Redesigning an antibody Fv against a bacterial toxin

The target is a bacterial toxin: MKHYLLSPEAKTDITNIRQYTTQQWGKTQADKYILRLRERMRWLADNPMLGRARDEIKEGYRSFSEGDHVIFYRMAGSAIEVIGIPHQNMDIEQNLSSGNLLLPDIADYEPEDG

The starting Fv, numbered sequentially along each chain: VH: QVQLQESGPGLVKPSETLSLTCTVSGGSISDGFYYWGWIRQPPGKGLEWIGSISYSGITDYNPSLKSRVTISVDTSKNQFSLKMNSMTAADTAVYYCARDEYMYDKSTGDYGPGAFAYWGQGTLVTVSS VL: QSALTQPPSVSGAPGQRVAISCTGSSAKSIGNNNVHWYQQLPRTAPKLLIYGASNRLSGVPDRFSGSQSGTSASLVITGLQPEDEADYFCQSKELILNISVFGTGTKVTVL

Here is the predicted structure of the unmutated complex.
């Protein structure tokens, strides 16, 4: 089974998403949404070509939308590396090209274990 | 072609539990691309989404029904099921199962939010003493 | 939570144009290109017609078109035909909570 790796920026994105979603809909809904995002990332690791090619942003980048977010990733050997998980309304091209992803005004998320 | 078929009792007494099963053929319920939903329609009225289940068993429910609904999946039988407790006459409806799948958007070259692309034929459930 | 609002009925003569609105109570329940349309012929299951606001499913005649602006979406049928007489439902999904919401339904009558 292939797996995914989270960049430091993607880990921060998950933390911010969890905090924002908790504030809006509570912990139970936030936990379900984060689990849904993680399961989609795992699915993309097994099905990396089903994401849309995003070479216009950077060669080798791909994306797949889940919920209100876009999962950006690239191939990393036999795995994928998740580069960022920006909100669908962000200026993704500018933010990814600078190596920085901006999220809506969200406080800290918990770091991913492992 | 994927096909969905509802099965279960057509008559349920008030206060009892409805139990329905949807059997999937021509496709796998374990495919992570899909969600599996239950939708109902009272006679002469509109559609109401009851809930959905993912390939891994994560459920989402209509908030107005959540307290009495349980959806489950049995991947070995390629089936998913609905249980609804405390049935009343207001729950009389045609019950549909449906497959929710990401939809390819030609204008963006990307998959968008899921739609119910395949439906069972529906089964009428009457709640009567 | 709240159903999407549609007119209860619209009518037109054969060859005419009818439009069906679908309005959410909040922008989140009708997000960007997140409205689907279903046709339900009498005594049959609903059939997906238009997805992502404007994409026709394969086999759907080009007289059916959809659009979205703000918190409202529209299904338009041009060149109305007798077989278009049916109920039409919009549907959207709240994407964080993964909650699906159907519209109240519109009966299209061909005069």

All structures and binding outcomes here are computed, not measured.

Trial 1. What does H:Ile58Phe do in CDR-H2? Result: computed binding goes down sharply, so the starting design remains the template, the best design so far. H:Ile58 rests against Leu35 and Glu39 on a target helix (H: and L: mark the antibody's heavy and light chains, and unprefixed residues are the toxin's). The variant cannot be placed on the toxin with confidence, so its contacts are unknown, but an aromatic ring may be too bulky here.

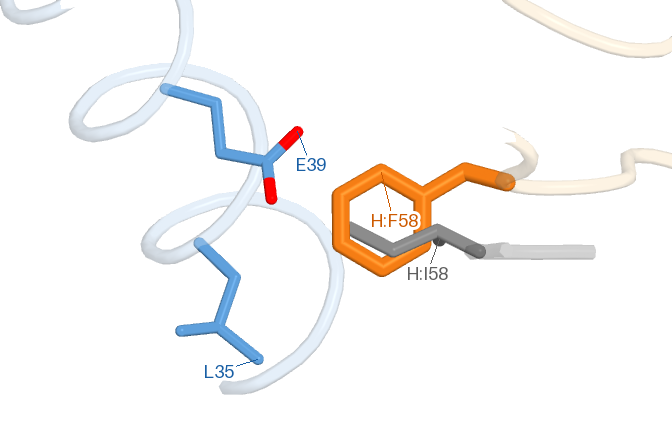
H:Ile58Phe beside Leu35 and Glu39, with the old side chain in gray, the new one in orange and target residues in blue. Dashes in these pictures mark polar contacts in a single prediction; the text counts only contacts that most of the models share.

Trial 2. How does L:Leu95Ile fare in CDR-L3? Result: it underperforms badly in silico and is dropped. L:Leu95 lies against Gly67, and its backbone hydrogen-bonds to Arg36. No reliable complex emerges with isoleucine. The two residues are the same size, but isoleucine branches closer to the backbone, which might distort the loop.

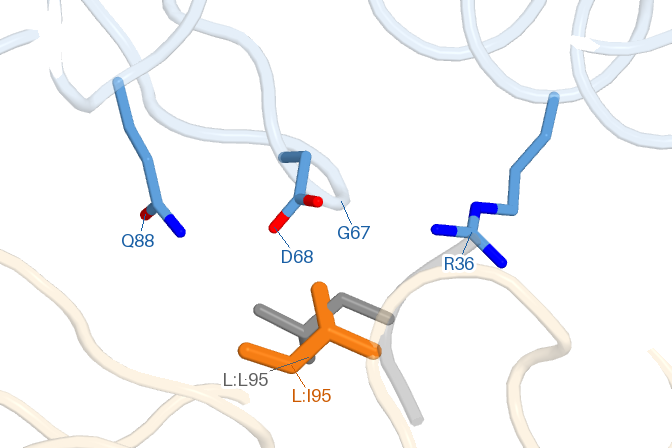
L:Leu95Ile with target residues Arg36, Gly67, Asp68 and Gln88.

Trial 3. What follows from H:Tyr102Phe/H:Asp110Glu/H:Tyr111Arg in CDR-H3? Result: the variant is expected to be a much weaker binder, and the template stays. In the template, H:Tyr102 hydrogen-bonds to Arg40 and Glu66, H:Asp110 touches Arg52, and both tyrosines meet Phe64. The changes remove a hydroxyl, lengthen an acid and replace a ring with a positive charge. Without a trustworthy structure or separate tests, none can be singled out.

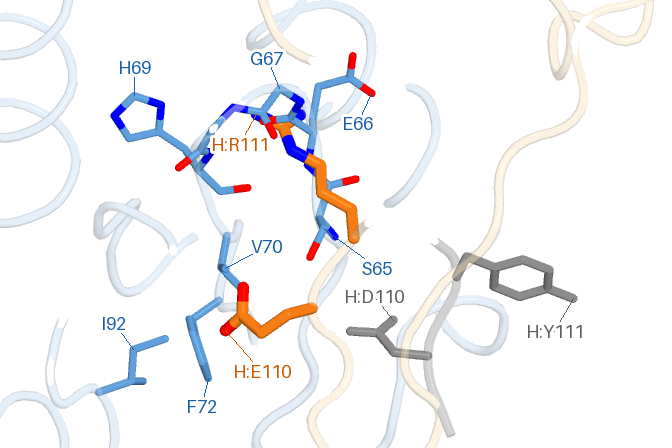
H:Asp110Glu/H:Tyr111Arg laid onto the earlier design's pose, near target residues Ser65 to Val70, Phe72 and Ile92.

Trial 4. What happens with L:Ile96Val/L:Leu97Pro in CDR-L3? Result: the modelled interface improves, and this becomes the template. L:Val96 keeps the isoleucine's contacts with Trp25, Tyr33 and Asp68 and adds Gly67, but loses a backbone hydrogen bond to Arg36. L:Pro97 holds Trp25 and gives up Gln29. Elsewhere, H:Tyr55 reaches Glu39, and L:Glu94 no longer sits near the like-charged Asp68. The loop may settle more comfortably, though this trial cannot separate the two changes.

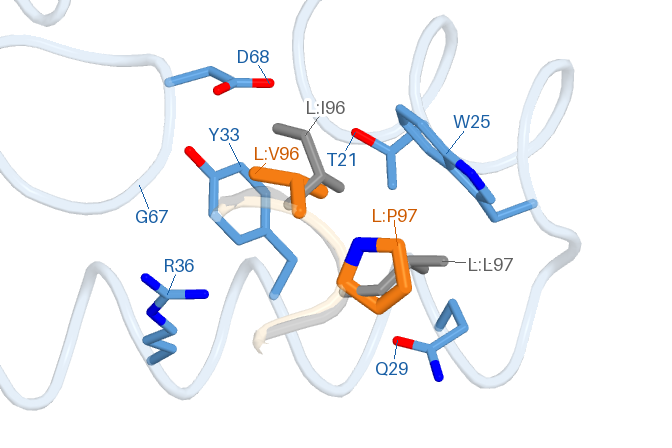
L:Ile96Val/L:Leu97Pro among target residues including Trp25, Gln29, Tyr33, Gly67 and Asp68.

Trial 5. What is the effect of H:Tyr35Phe/H:Tyr102Lys/H:Tyr104Gln, spanning CDR-H1 and CDR-H3? Result: computed binding goes up, and all three changes are carried forward. H:Lys102 gives up the tyrosine's contacts with Arg40 but still touches Phe64, hydrogen-bonds to the Ser65 backbone and forms a salt bridge with Glu66. H:Phe35 loses the hydrogen bond its tyrosine made to Arg40, and H:Tyr55 leaves Glu39. Neither H:Tyr104 nor H:Gln104 makes a lasting contact. Lysine's greasy stem and charged tip plausibly suit this patch, but its contribution is not isolated.

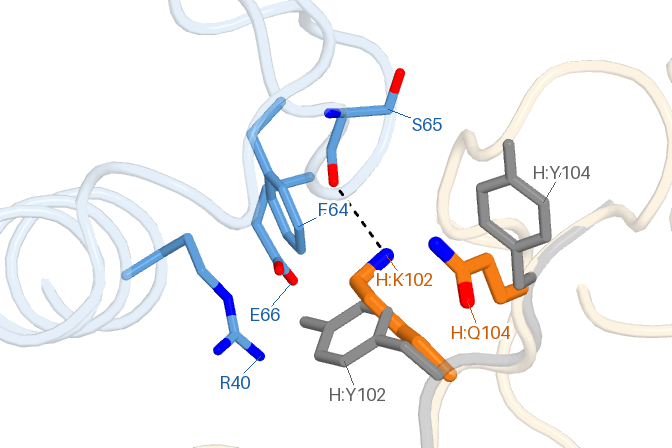
H:Tyr102Lys/H:Tyr104Gln with target residues Arg40, Phe64, Ser65 and Glu66.

Trial 6. How does CDR-H1 respond to H:Phe33Pro? Result: the modelled interface deteriorates, so phenylalanine stays. H:Phe33 leans on Trp43. Proline touches both Trp43 and Arg40, yet two salt bridges disappear, H:Asp60 with Lys32 and H:Lys102 with Glu66. Losing the aromatic pairing may be costly, and proline's constrained backbone may also shift the fit.

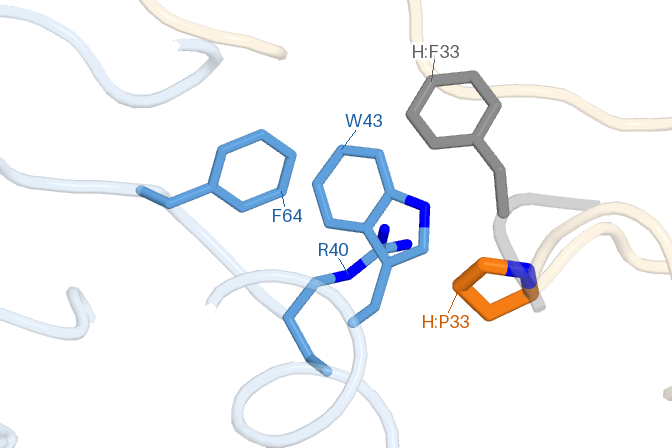
H:Phe33Pro near target residues Arg40, Trp43 and Phe64.

Trial 7. What does L:Pro97Leu, a return to the starting residue, do? Result: it outperforms the template in silico and replaces it. Proline touches only Trp25, whereas leucine also reaches Gln29. The backbone hydrogen bond from L:Val96 to Arg36 returns, and these gains apparently outweigh L:Glu94 again lying near Asp68. This suggests that valine drove the gain in trial 4, although the heavy chain has changed since.

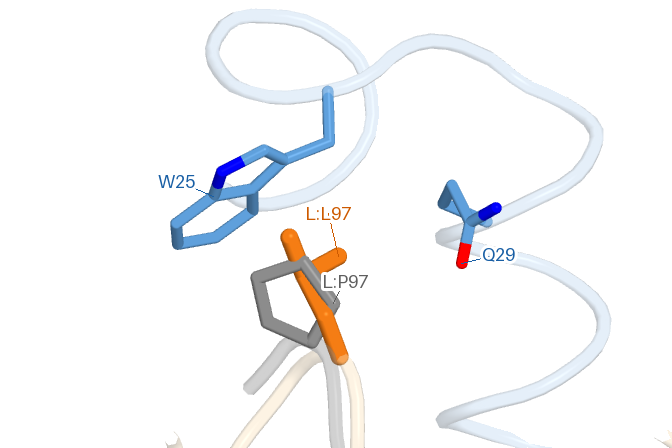
L:Pro97Leu beside target residues Trp25 and Gln29.

Trial 8. What comes of H:Phe33Thr? Result: computed binding goes down, and the change is discarded. Threonine hydrogen-bonds to Trp43 where phenylalanine packed against it, and the backbone of H:Thr108 gains a hydrogen bond to Arg52. These polar contacts seem a poor trade for a broad ring against tryptophan, a reading that also fits the proline result.

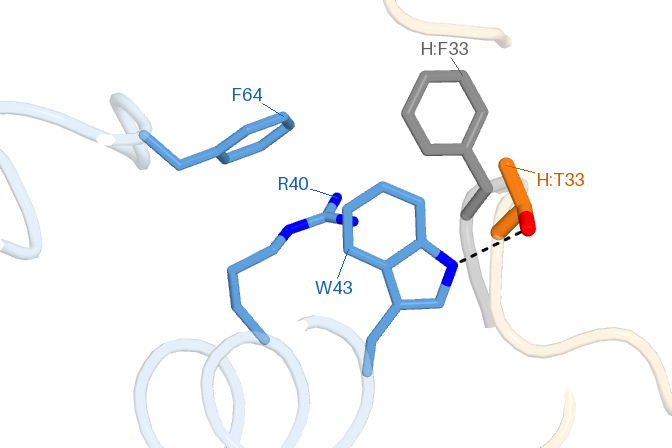
H:Phe33Thr near target residues Arg40, Trp43 and Phe64.

Trial 9. How does H:Phe33Leu/H:Lys102Pro/L:Leu97Phe fare across three loops? Result: the modelled interface deteriorates severely, and the template stands. H:Leu33 still meets Trp43 and adds a backbone hydrogen bond to Arg40, while L:Phe97 keeps Trp25 and Gln29. H:Pro102, however, only grazes Phe64 and lacks lysine's bond to Ser65. L:Val96 loses Tyr33, and its backbone bond moves from Arg36 to Gln29. The damage may be spread over both CDR3 loops, even though L:Glu94 moves clear of Asp68.

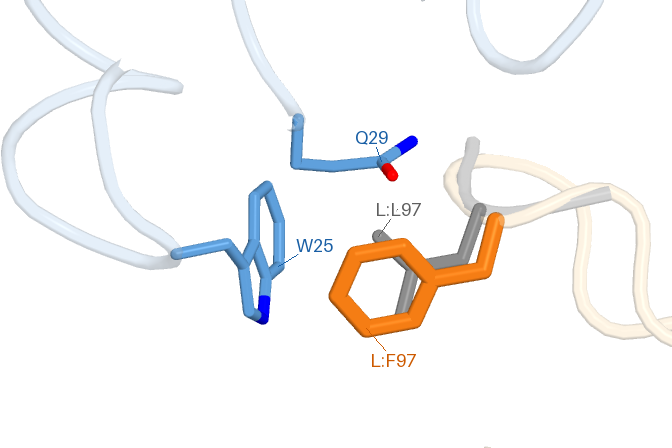
L:Leu97Phe beside target residues Trp25 and Gln29.

Trial 10. What happens with L:Leu95Arg? Result: computed binding is essentially unchanged, and leucine is kept. Arginine preserves both the Gly67 contact and the backbone hydrogen bond to Arg36. Set beside trial 2, this suggests that shape near the backbone matters more here than charge, since neither leucine nor arginine branches at the first side-chain carbon.

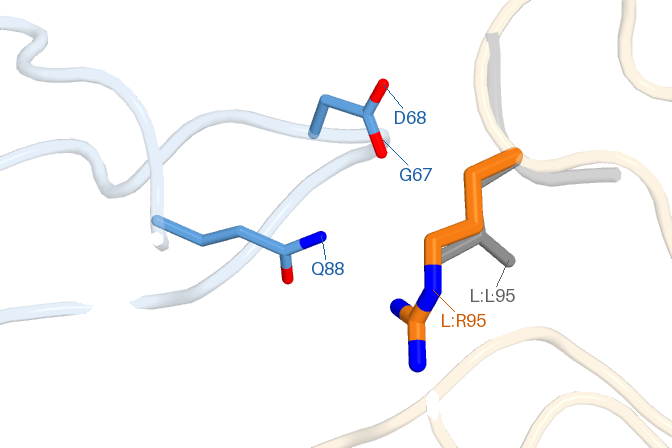
L:Leu95Arg with target residues Gly67, Asp68 and Gln88.

Trial 11. What is the effect of L:Gly31Arg in CDR-L1? Result: it performs about level with the template in silico and is not adopted. Glycine has no persistent target contact, while arginine forms a salt bridge with Asp68. L:Glu94 parts from that acid, L:Leu95 touches it, and L:Asn32 reaches Gln88. Meanwhile H:Asp110 trades its salt bridge with Arg52 for a hydrogen bond to Ser65, so gains and losses may cancel.

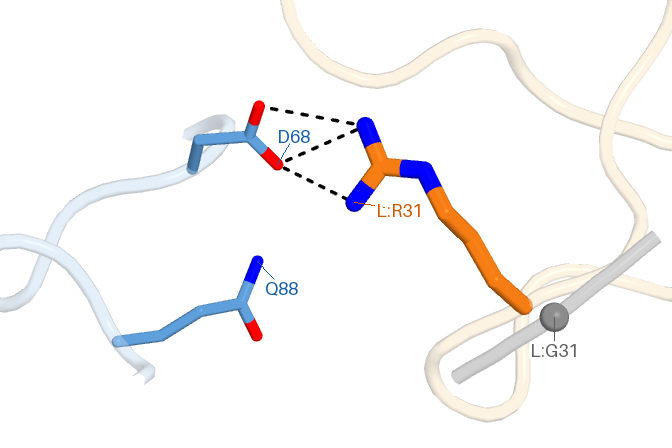
L:Gly31Arg near target residues Asp68 and Gln88.

Trial 12. What follows from H:Ile58Phe/H:Thr108Asp/L:Leu95Ile? Result: this design is expected to be a far weaker binder and is set aside. In the template, H:Ile58 meets Leu35, H:Thr108 in CDR-H3 brushes Arg52, and L:Leu95 engages Arg36 and Gly67. The variant's placement is too uncertain to read. Two of its changes were each damaging alone in the starting design, and an acid near Arg52 does not rescue them.

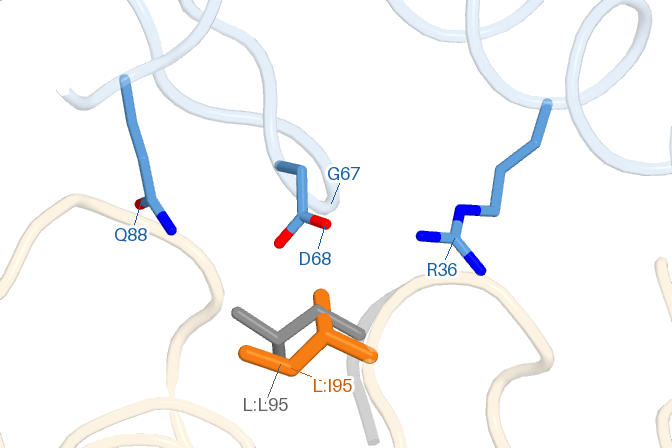
L:Leu95Ile amid target residues Arg36, Gly67, Asp68 and Gln88.

Trial 13. How does CDR-H2 respond to H:Ile58Val? Result: the modelled interface holds steady, and isoleucine stays. Valine retains the contact with Leu35 and also touches Lys32. It is one carbon smaller but similarly branched, so this helix face seems to accept either compact hydrophobic residue.

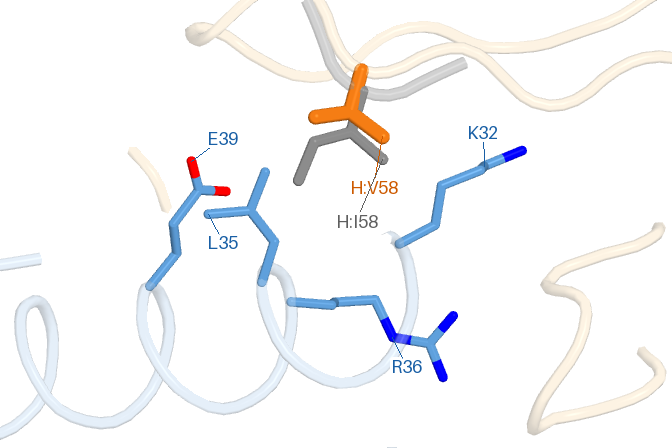
H:Ile58Val with target residues Lys32, Leu35, Arg36 and Glu39.

Trial 14. What does H:Ile58Leu/H:Tyr111Leu/L:Leu97Tyr do? Result: computed binding goes down steeply, leaving the template in place. The original residues touch three separate patches: H:Ile58 at Leu35, H:Tyr111 at Phe64, and L:Leu97 at Trp25 and Gln29. Altered branching, a lost ring or added bulk could each hurt, but there is no dependable complex to show which does.

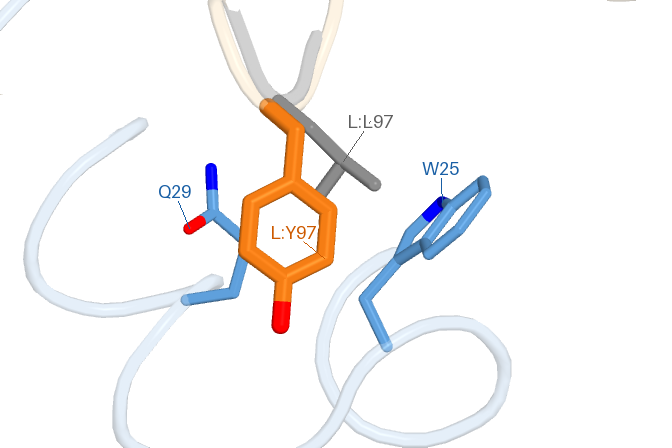
L:Leu97Tyr beside target residues Trp25 and Gln29.

The best design overall comes from trial 7. It carries H:Tyr35Phe/H:Tyr102Lys/H:Tyr104Gln/L:Ile96Val, has a confidently modelled interface, and is expected to be a much stronger binder than the start.

Its sequence is: VH: QVQLQESGPGLVKPSETLSLTCTVSGGSISDGFYFWGWIRQPPGKGLEWIGSISYSGITDYNPSLKSRVTISVDTSKNQFSLKMNSMTAADTAVYYCARDEKMQDKSTGDYGPGAFAYWGQGTLVTVSS VL: QSALTQPPSVSGAPGQRVAISCTGSSAKSIGNNNVHWYQQLPRTAPKLLIYGASNRLSGVPDRFSGSQSGTSASLVITGLQPEDEADYFCQSKELVLNISVFGTGTKVTVL

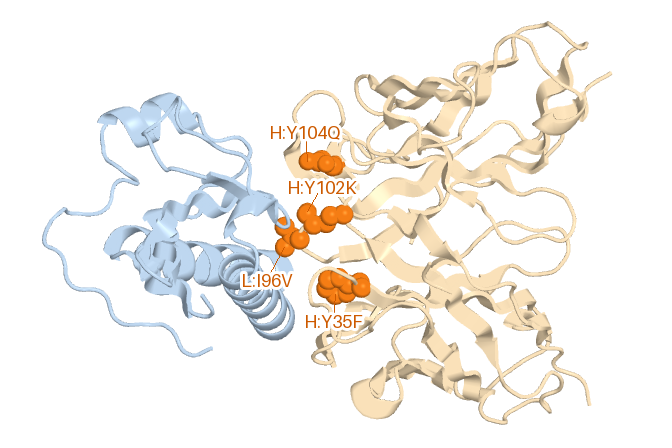
The whole final complex, with the target in pale blue, the binder in pale orange and side chains that differ from the start as orange spheres.

Along this toxin's helices, the predictions favor closely fitted hydrophobic residues: an aromatic H:Phe33 against Trp43, isoleucine or valine at H:58 against Leu35, and L:Val96 and L:Leu97 over Trp25, Gln29 and Tyr33. Polar contacts accompany them, with H:Ser56 bonding to Glu39, and H:Asp60 and the H:Thr59 backbone holding Lys32. Arg36 rests against H:Phe35 and L:Asn98 and hydrogen-bonds to the CDR-L3 backbone.

Around the target strand, they favor H:Tyr111 and H:Lys102 against Phe64, with the acidic H:Asp110 paired to Arg52 in a target loop, though these positions were only changed in combinations. The lysine's bond to the Ser65 backbone persists in the final model, while its salt bridge with Glu66 does not.

The predictions disfavor phenylalanine at H:58, proline or threonine at H:33, isoleucine at L:95, and proline in place of leucine at L:97. Adding arginine near Asp68, at L:31 or L:95, brings no computed gain.